A protein surface that mixes exposed hydrocarbon with charged groups poses a double problem for a binder, which must cover the nonpolar side chains without depriving the charged ones of water or a partner. The site considered here, on a response regulator receiver protein from the TACK group, was of this kind: a largely helical patch of leucine, methionine and phenylalanine, with acidic residues close by.

The target sequence, possibly one domain of the full protein, was: MRTTLAVILVVDDNTDLLGLNTFMLKNLDYDVITATNGEEAVAAYKTARPDIVIMDIKMPKMDGFDAFFKIKKMNQSAKIILISAYAIDEKKLLNAQSMGLLNVINKPYEFDDIEKLIKEHVGD

The starting design was a 63-residue minibinder: DEDEEGLSPEDRIIRRQGRKILEETLKKYGLSKYLRWFLRKFKDPEIFLKVAENLAEDMAARQ

Modelled complex:
Amino acid sequence: MRTTLAVILVVDDNTDLLGLNTFMLKNLDYDVITATNGEEAVAAYKTARPDIVIMDIKMPKMDGFDAFFKIKKMNQSAKIILISAYAIDEKKLLNAQSMGLLNVINKPYEFDDIEKLIKEHVGD
Amino acid sequence: DEDEEGLSPEDRIIRRQGRKILEETLKKYGLSKYLRWFLRKFKDPEIFLKVAENLAEDMAARQ
Repeated sequence: MRTTLAVILVVDDNTDLLGLNTFMLKNLDYDVITATNGEEAVAAYKTARPDIVIMDIKMPKMDGFDAFFKIKKMNQSAKIILISAYAIDEKKLLNAQSMGLLNVINKPYEFDDIEKLIKEHVGD
Repeated sequence: DEDEEGLSPEDRIIRRQGRKILEETLKKYGLSKYLRWFLRKFKDPEIFLKVAENLAEDMAARQ
């Protein structure tokens, strides 16, 4: 039986943190694709259909909620985790939860929290 | 201390080398809080040193 690496899309406008997260995830034997904003995330999802998306909410222009809704429109089964550093728009959060948002991780977080959620939702 | 517990003198030197590289790399990018993950994930001193060197190279190449 052939096994392929799970593909993780990581979305963050902080390119240094994005680079570190990519390095850490690759060392855990995941394939990683990246985006620095919501528009790039939507385009990357359309092209690559990653197994899970880990996406910061607060980003310029298209925030993580906007990108979440667009991705869910493309694939209702899309597995998405959002990362929050600040106050969350409660209406957007309730809407995202109703559409199958896997989790919201609050900053500050440990990378172990990311690791556990990926393992939980991207089996095998 | 805890990070070096049970290591031979030679392995402690290697561990300290990797830790220094990793700390300096993470500090340069404001990411020092992620040090703990590396310390837990990579116990073998030679593997840890290699990982620290690889991170430093990877982060520098992104510039």

In the starting model, binder helix 2 lay against target L17, L20, F23, M24 and L28 and reached the acidic D112 and E115. Helix 3 gathered mainly around target F23, while helix 1 touched target D16 and L20. At each step, a script made one or two substitutions in the template, meaning the best design so far. All structures and effects on binding were computed estimates, and none was tested by experiment.

## Step 1: position 41

Substituting K to R at position 41 left the design level with the template by the score. In helix 2, the lysine had rested against target L28 and formed a salt bridge with E115. The arginine kept the L28 contact but exchanged the bridge for a hydrogen bond to the backbone of target N27, apparently an even trade. The substitution was not retained.

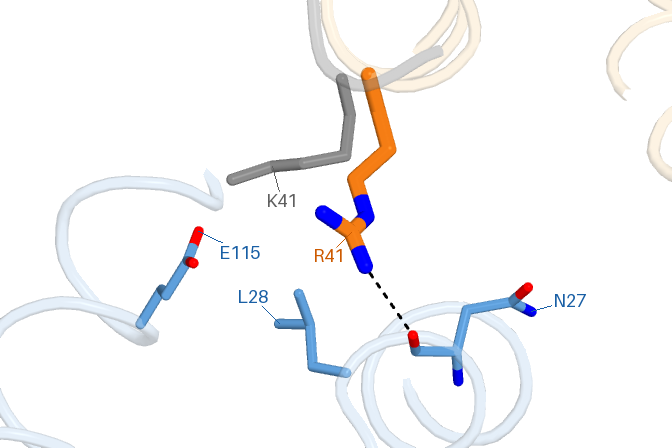
K to R at position 41, with the old side chain in gray, the new one in orange, and target N27, L28 and E115 in blue. Here and below, any dashes link polar atoms that lie close in one sampled model; only those that persist from model to model count as bonds in the text.

## Step 2: position 29

With Y to N at position 29, the design underperformed in silico. The tyrosine of helix 1 had lain against target D16, which the shorter asparagine only grazed. The loss of reach was a likely cause, and the tyrosine stayed.

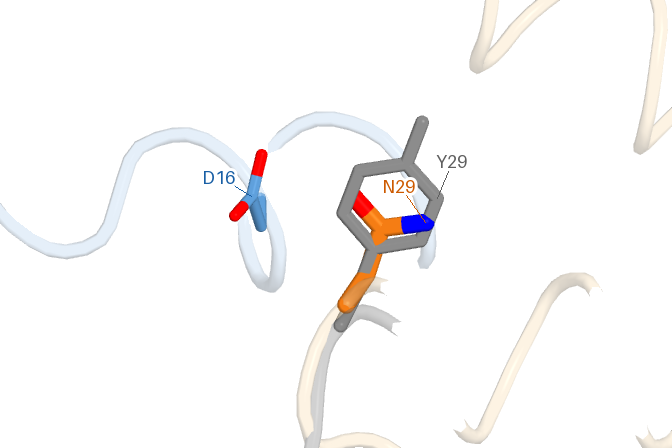
Y to N at position 29, beside target D16.

## Step 3: positions 37 and 59

Combining W to H at position 37 with M to L at position 59 gave a design far inferior by the score. Binder W37 had covered target M24, L28 and F111 and hydrogen-bonded to D112 and E115, while binder M59 had met target D16. The variant could not be placed reliably and was discarded. Shrinking the broad indole ring was a plausible cause, although the two substitutions were not separated.

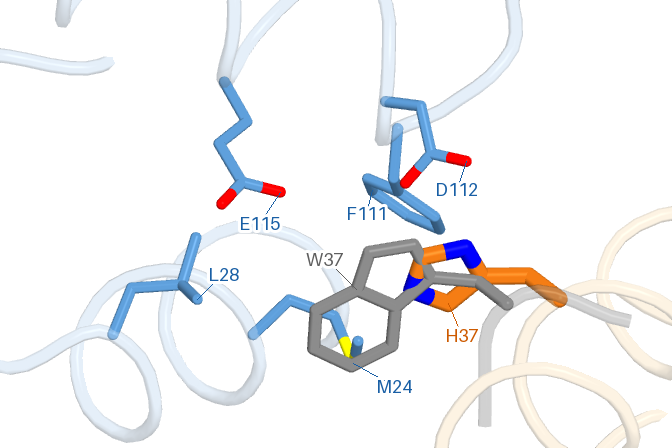
W to H at position 37, with target M24, L28, F111, D112 and E115.

## Step 4: position 54

The substitution N to I at position 54 underperformed severely in silico and was rejected. The asparagine, in helix 3, had touched target F23. Isoleucine might seem a natural neighbor for a phenyl ring, yet no dependable binding geometry emerged, leaving no new contacts from which to explain the loss.

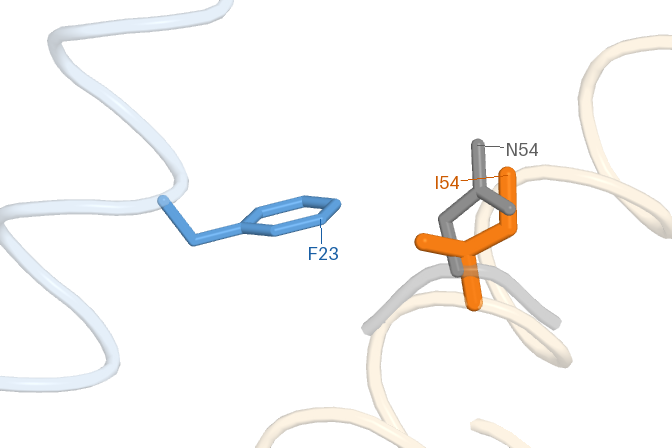
N to I at position 54, next to target F23.

## Step 5: position 34

Changing Y to T at position 34 made the design inferior by the score. From helix 2, the tyrosine had spanned target L17, L20 and M24, whereas threonine reached only L20. The small side chain probably left too much of this nonpolar patch uncovered, and the template was unchanged.

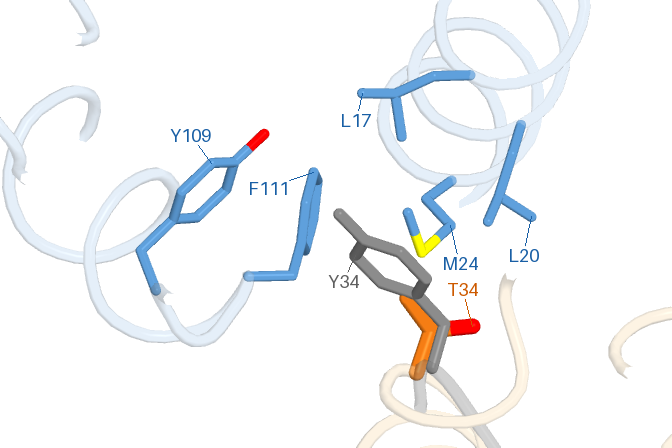
Y to T at position 34, with target L17, L20, M24, Y109 and F111.

## Step 6: positions 33 and 55

The pair K to R at position 33 and L to I at position 55 underperformed the template in silico. The arginine settled against target P108, which the lysine had only brushed, and the isoleucine preserved the contacts with target L20 and F23.

Elsewhere, binder W37, F42 and M59 gained contacts with target N27, F23 and L20, respectively. However, binder W37 lost its hydrogen bond to target D112, binder K41 its salt bridge to target E115, and binder N54 its contact with target F23. These losses may have outweighed the added packing. Neither substitution could be blamed alone, and neither was kept.

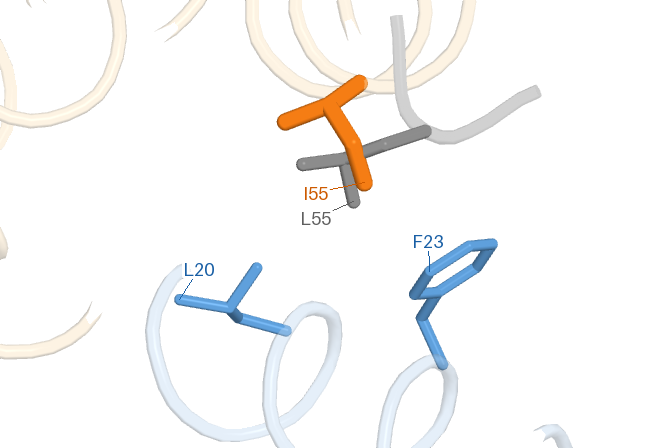
L to I at position 55, with target L20 and F23.

## Step 7: positions 31 and 42

A variant carrying L to I at position 31 and F to H at position 42 was markedly inferior by the score. Binder L31 had sat against target L17 and L20, and binder F42, in a loop, against target N27. The new complex was too uncertain to interpret, so the cost of altered branching could not be told from that of a more polar ring. Both substitutions were dropped.

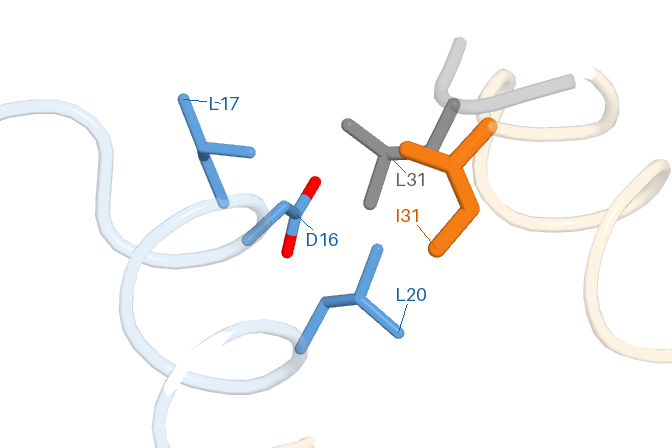
L to I at position 31, near target D16, L17 and L20.

## Step 8: positions 37 and 54

Together, W to L at position 37 and N to W at position 54 underperformed by a wide margin in silico. Leucine could supply neither the indole's hydrogen bonding to target D112 and E115 nor its broad face, while the new tryptophan added bulk where asparagine had met target F23. Either change might have been responsible. The variant had no trustworthy placement and was set aside.

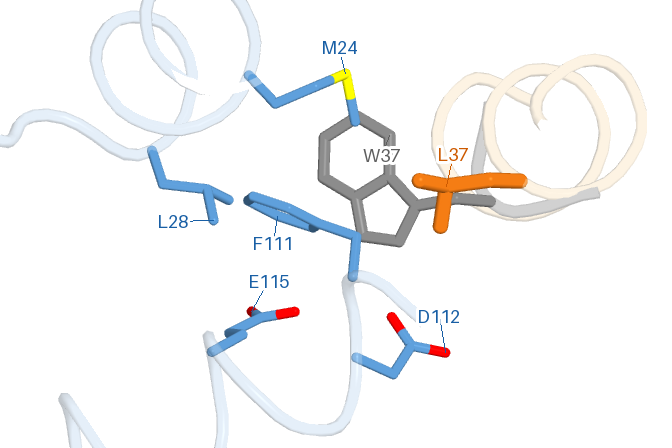
W to L at position 37, with target M24, L28, F111, D112 and E115.

## Step 9: positions 29 and 58

Introducing Y to Q at position 29 and D to T at position 58 left the design far inferior by the score. The original residues had contacted target D16 and F23, respectively, but the variant's position on the target was unresolved. Step 2 suggested that losing the tyrosine contributed, and threonine's low helix propensity may have added a cost. The template stood.

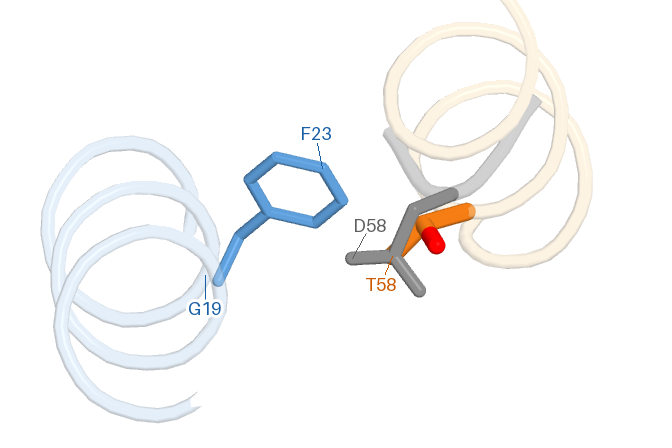
D to T at position 58, near target G19 and F23.

## Step 10: position 34

The design with Y to K at position 34 underperformed heavily in silico and was not kept. Like threonine, lysine retained target L20 but lost L17 and M24. The contacts alone did not explain why it fared worse, although bringing a charge to a nonpolar patch could have imposed a desolvation penalty.

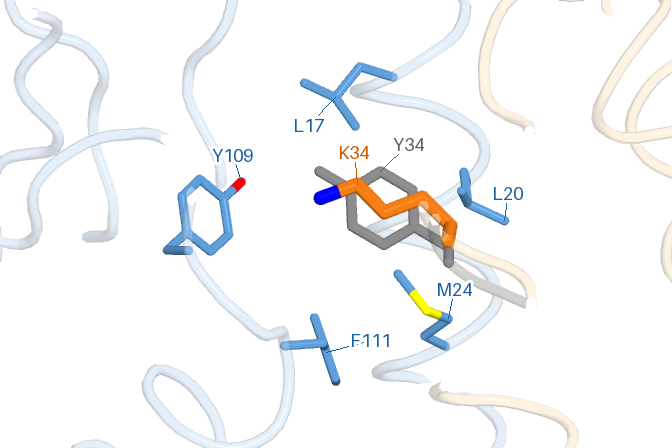
Y to K at position 34, with target L17, L20, M24, Y109 and F111.

## Step 11: positions 36 and 58

With R to Y at position 36 and D to M at position 58, the design was comparable to the template by the score. Neither residue at position 36 engaged the target steadily. The methionine kept the contact with target F23 and added one with G19, but the pair brought no net benefit and was not carried forward.

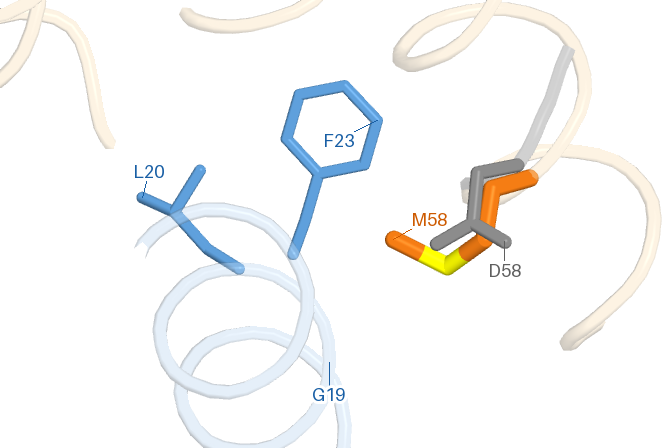
D to M at position 58, beside target G19, L20 and F23.

## Step 12: position 36

Exchanging R to K at position 36 made no appreciable difference in silico. The positive charge was conserved, and neither side chain held a lasting contact with the target, which was consistent with the neutral result. The arginine remained.

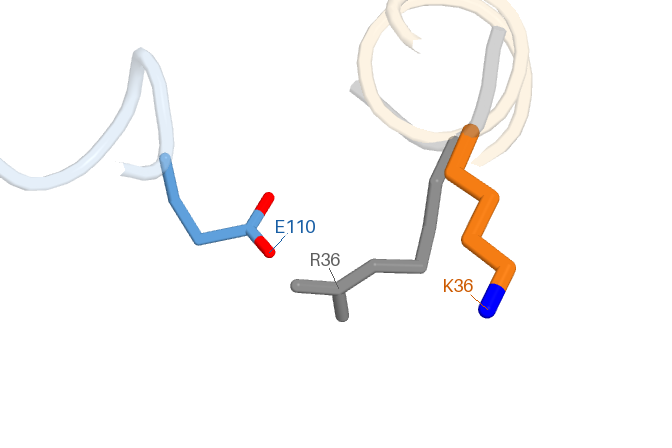
R to K at position 36, shown with target E110.

## Step 13: position 54

The substitution N to M at position 54 proved greatly inferior by the score. Methionine touched target F23 just as asparagine had, so the contacts offered no explanation. Taken with step 4, the result suggested that this position suited a small polar residue better than a hydrophobic one, whether branched or flexible. The asparagine was retained.

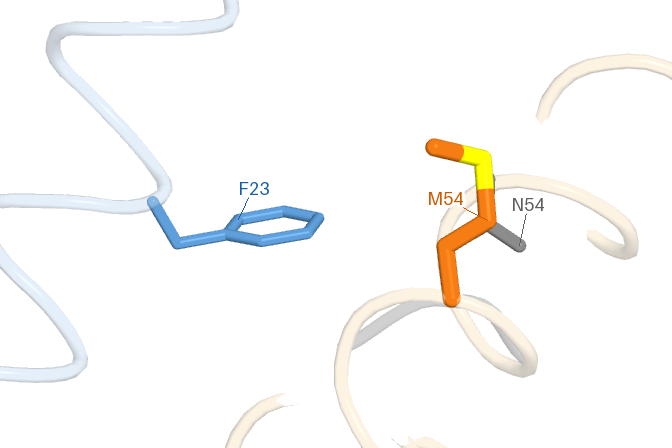
N to M at position 54, next to target F23.

## Step 14: positions 51 and 59

The combination of V to I at position 51 and M to F at position 59 outperformed the template in silico. Both lay in helix 3. The isoleucine maintained valine's contact with target F23, while the phenylalanine lay over target G19 and L20 instead of meeting D16 as methionine had. Binder R62 lost its contact with target G19.

Because glycine has no side chain, it can leave room on a helix for a flat ring, which may have favored the phenylalanine. The larger residue at position 51 could also have contributed, and the two effects were not isolated. Both substitutions entered the new template.

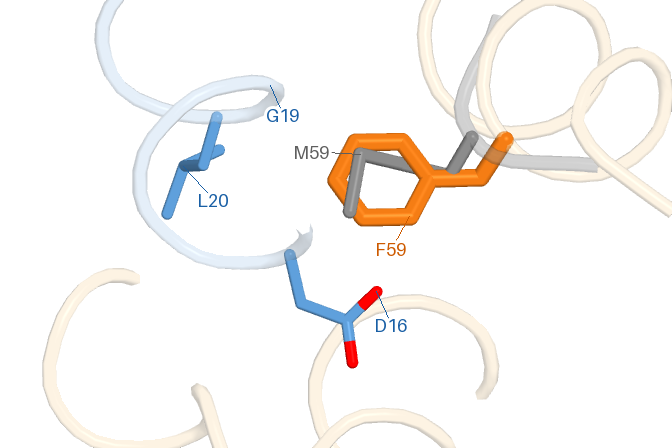
M to F at position 59, with target D16, G19 and L20.

## Step 15: position 41

Repeated on the new template, K to R at position 41 was superior by the score. Here the lysine had made only a salt bridge with target E115. The arginine bridged both D112 and E115 and leaned against F111, while binder R40 gained packing and a salt bridge with target E110.

The broad guanidinium group can engage more than one carboxylate, which probably suited this acidic cluster. Since the same substitution had been neutral in step 1, its value evidently depended on the surrounding design. It was carried forward alongside binder I51 and F59.

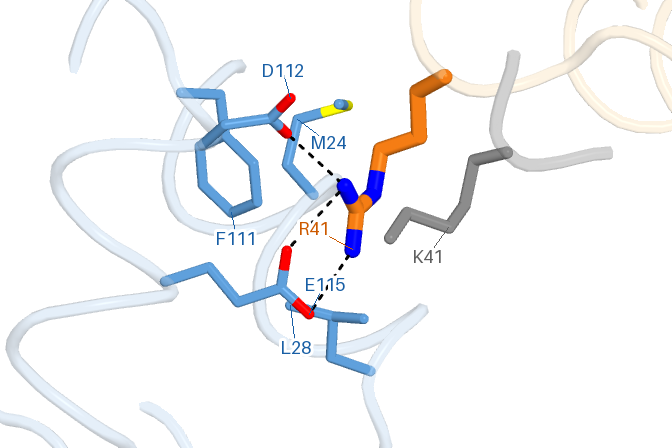
K to R at position 41, with target M24, L28, F111, D112 and E115.

## Step 16: positions 36 and 59

Substituting R to M at position 36 and F to N at position 59 caused the design to underperform sharply in silico. In the current template, binder R36 formed a salt bridge with target E110, so its earlier tolerance of change could no longer be assumed. The variant removed both that charge and the ring over target G19 and L20, and either loss could have mattered. It yielded no credible bound arrangement and was discarded.

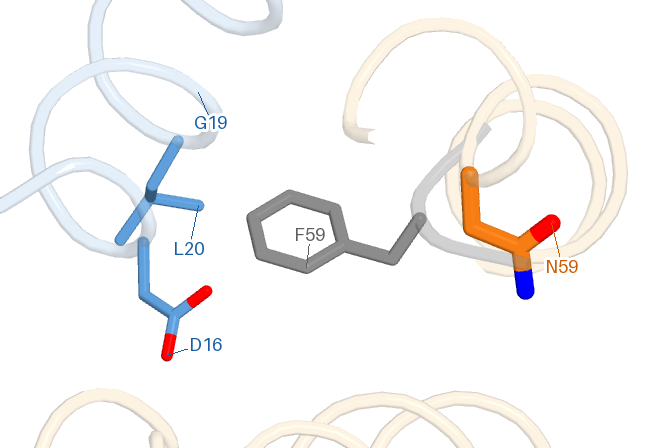
F to N at position 59, with target D16, G19 and L20.

## Step 17: positions 31 and 58

The pairing of L to W at position 31 with D to I at position 58 was far inferior by the score. Each position kept its target partners: D16, L17 and L20 for the first, and F23 for the second.

Around them, binder K33 gained a hydrogen bond to the backbone of target Y109, and binder Y34 exchanged target L17 for M24 and F111. Binder R36 and W37 lost packing against target E110 and L20, respectively. The bulky tryptophan may have displaced helix 2, but an effect of the isoleucine could not be excluded. Neither was adopted.

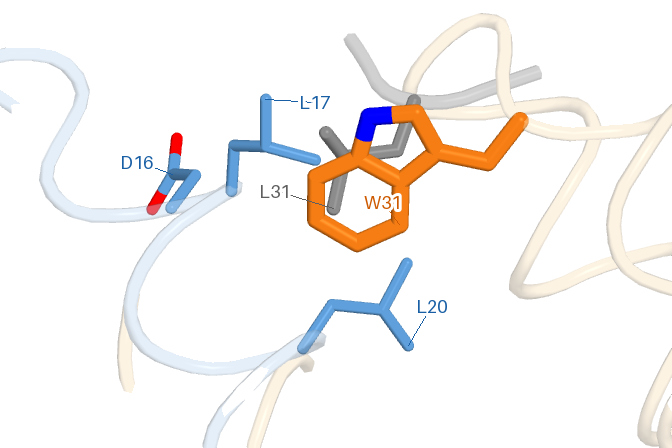
L to W at position 31, near target D16, L17 and L20.

## Step 18: positions 26 and 37

A design bearing L to W at position 26 and W to E at position 37 strongly underperformed in silico. Binder L26 had only skimmed target L20. Binder W37, by contrast, now contacted target L20, N21, M24, Y109, E110 and F111 and hydrogen-bonded to the Y109 backbone. Replacing that ring with a carboxylate near acidic residues was the likelier cause, though the paired change and an unreliable model left this uncertain. The template was retained.

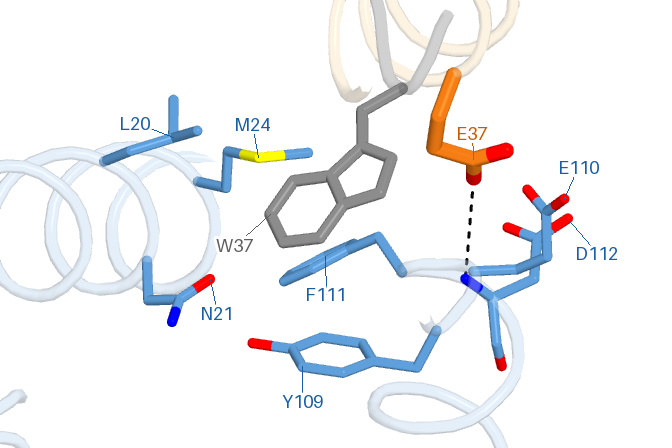
W to E at position 37, among target L20, N21, M24 and Y109 through D112.

## Step 19: positions 34 and 59

With Y to L at position 34 and F to L at position 59, the design was much inferior by the score and was rejected. The tyrosine had covered target L17 and L20, and the phenylalanine G19 and L20. The variant could not be positioned with confidence. Hydrophobicity alone seemed insufficient at one or both positions, where the size or flatness of a ring may have mattered.

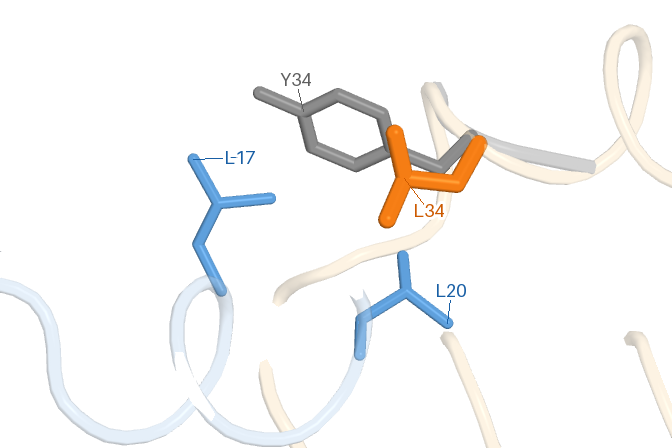
Y to L at position 34, with the variant laid onto the template's pose beside target L17 and L20.

## The resulting design and the preferences of the site

The best design overall came from step 15 and had the sequence: DEDEEGLSPEDRIIRRQGRKILEETLKKYGLSKYLRWFLRRFKDPEIFLKIAENLAEDFAARQ

It carried K to R at position 41, V to I at position 51 and M to F at position 59. It was far superior to the starting design by the score, and its interface was predicted with confidence.

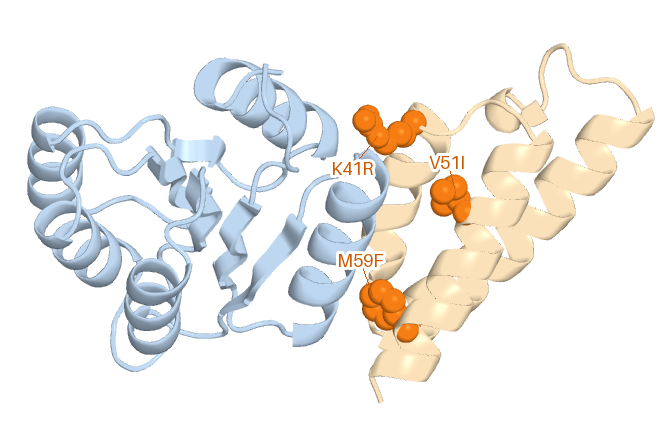
The whole final complex, with the target in pale blue, the binder in pale orange and side chains that differ from the start as orange spheres.

The predictions favored broad nonpolar coverage of the target helix bearing L17, L20, F23 and M24, supplied by binder L31, Y34, W37, F38 and L55. Single substitutions supported keeping the large rings of binder Y34 and of Y29, which lay against target D16. Binder W37 reached from that helix to the target loop around Y109, and every variant lacking it fared far worse, though each carried a second substitution. Binder F38 was never varied.

In helix 3, the predictions favored I51 against target F23 together with F59 over target G19 and L20, while position 54 did best as a small, polar asparagine. At the acidic edge they favored positive side chains, with binder R36 and R40 facing target E110 and binder R41 bridging target D112 and E115. Arginine's advantage at position 41 appeared only after the helix 3 substitutions.

The changes to avoid, on this computed evidence, were small or charged replacements for the interface aromatics and larger hydrophobic residues at position 54. Paired substitutions also cautioned, less firmly, against altering the shape of binder L31 or L55. Overall, the models preferred a closely fitted core of aromatic and aliphatic side chains, bordered by arginines within reach of the target's carboxylates.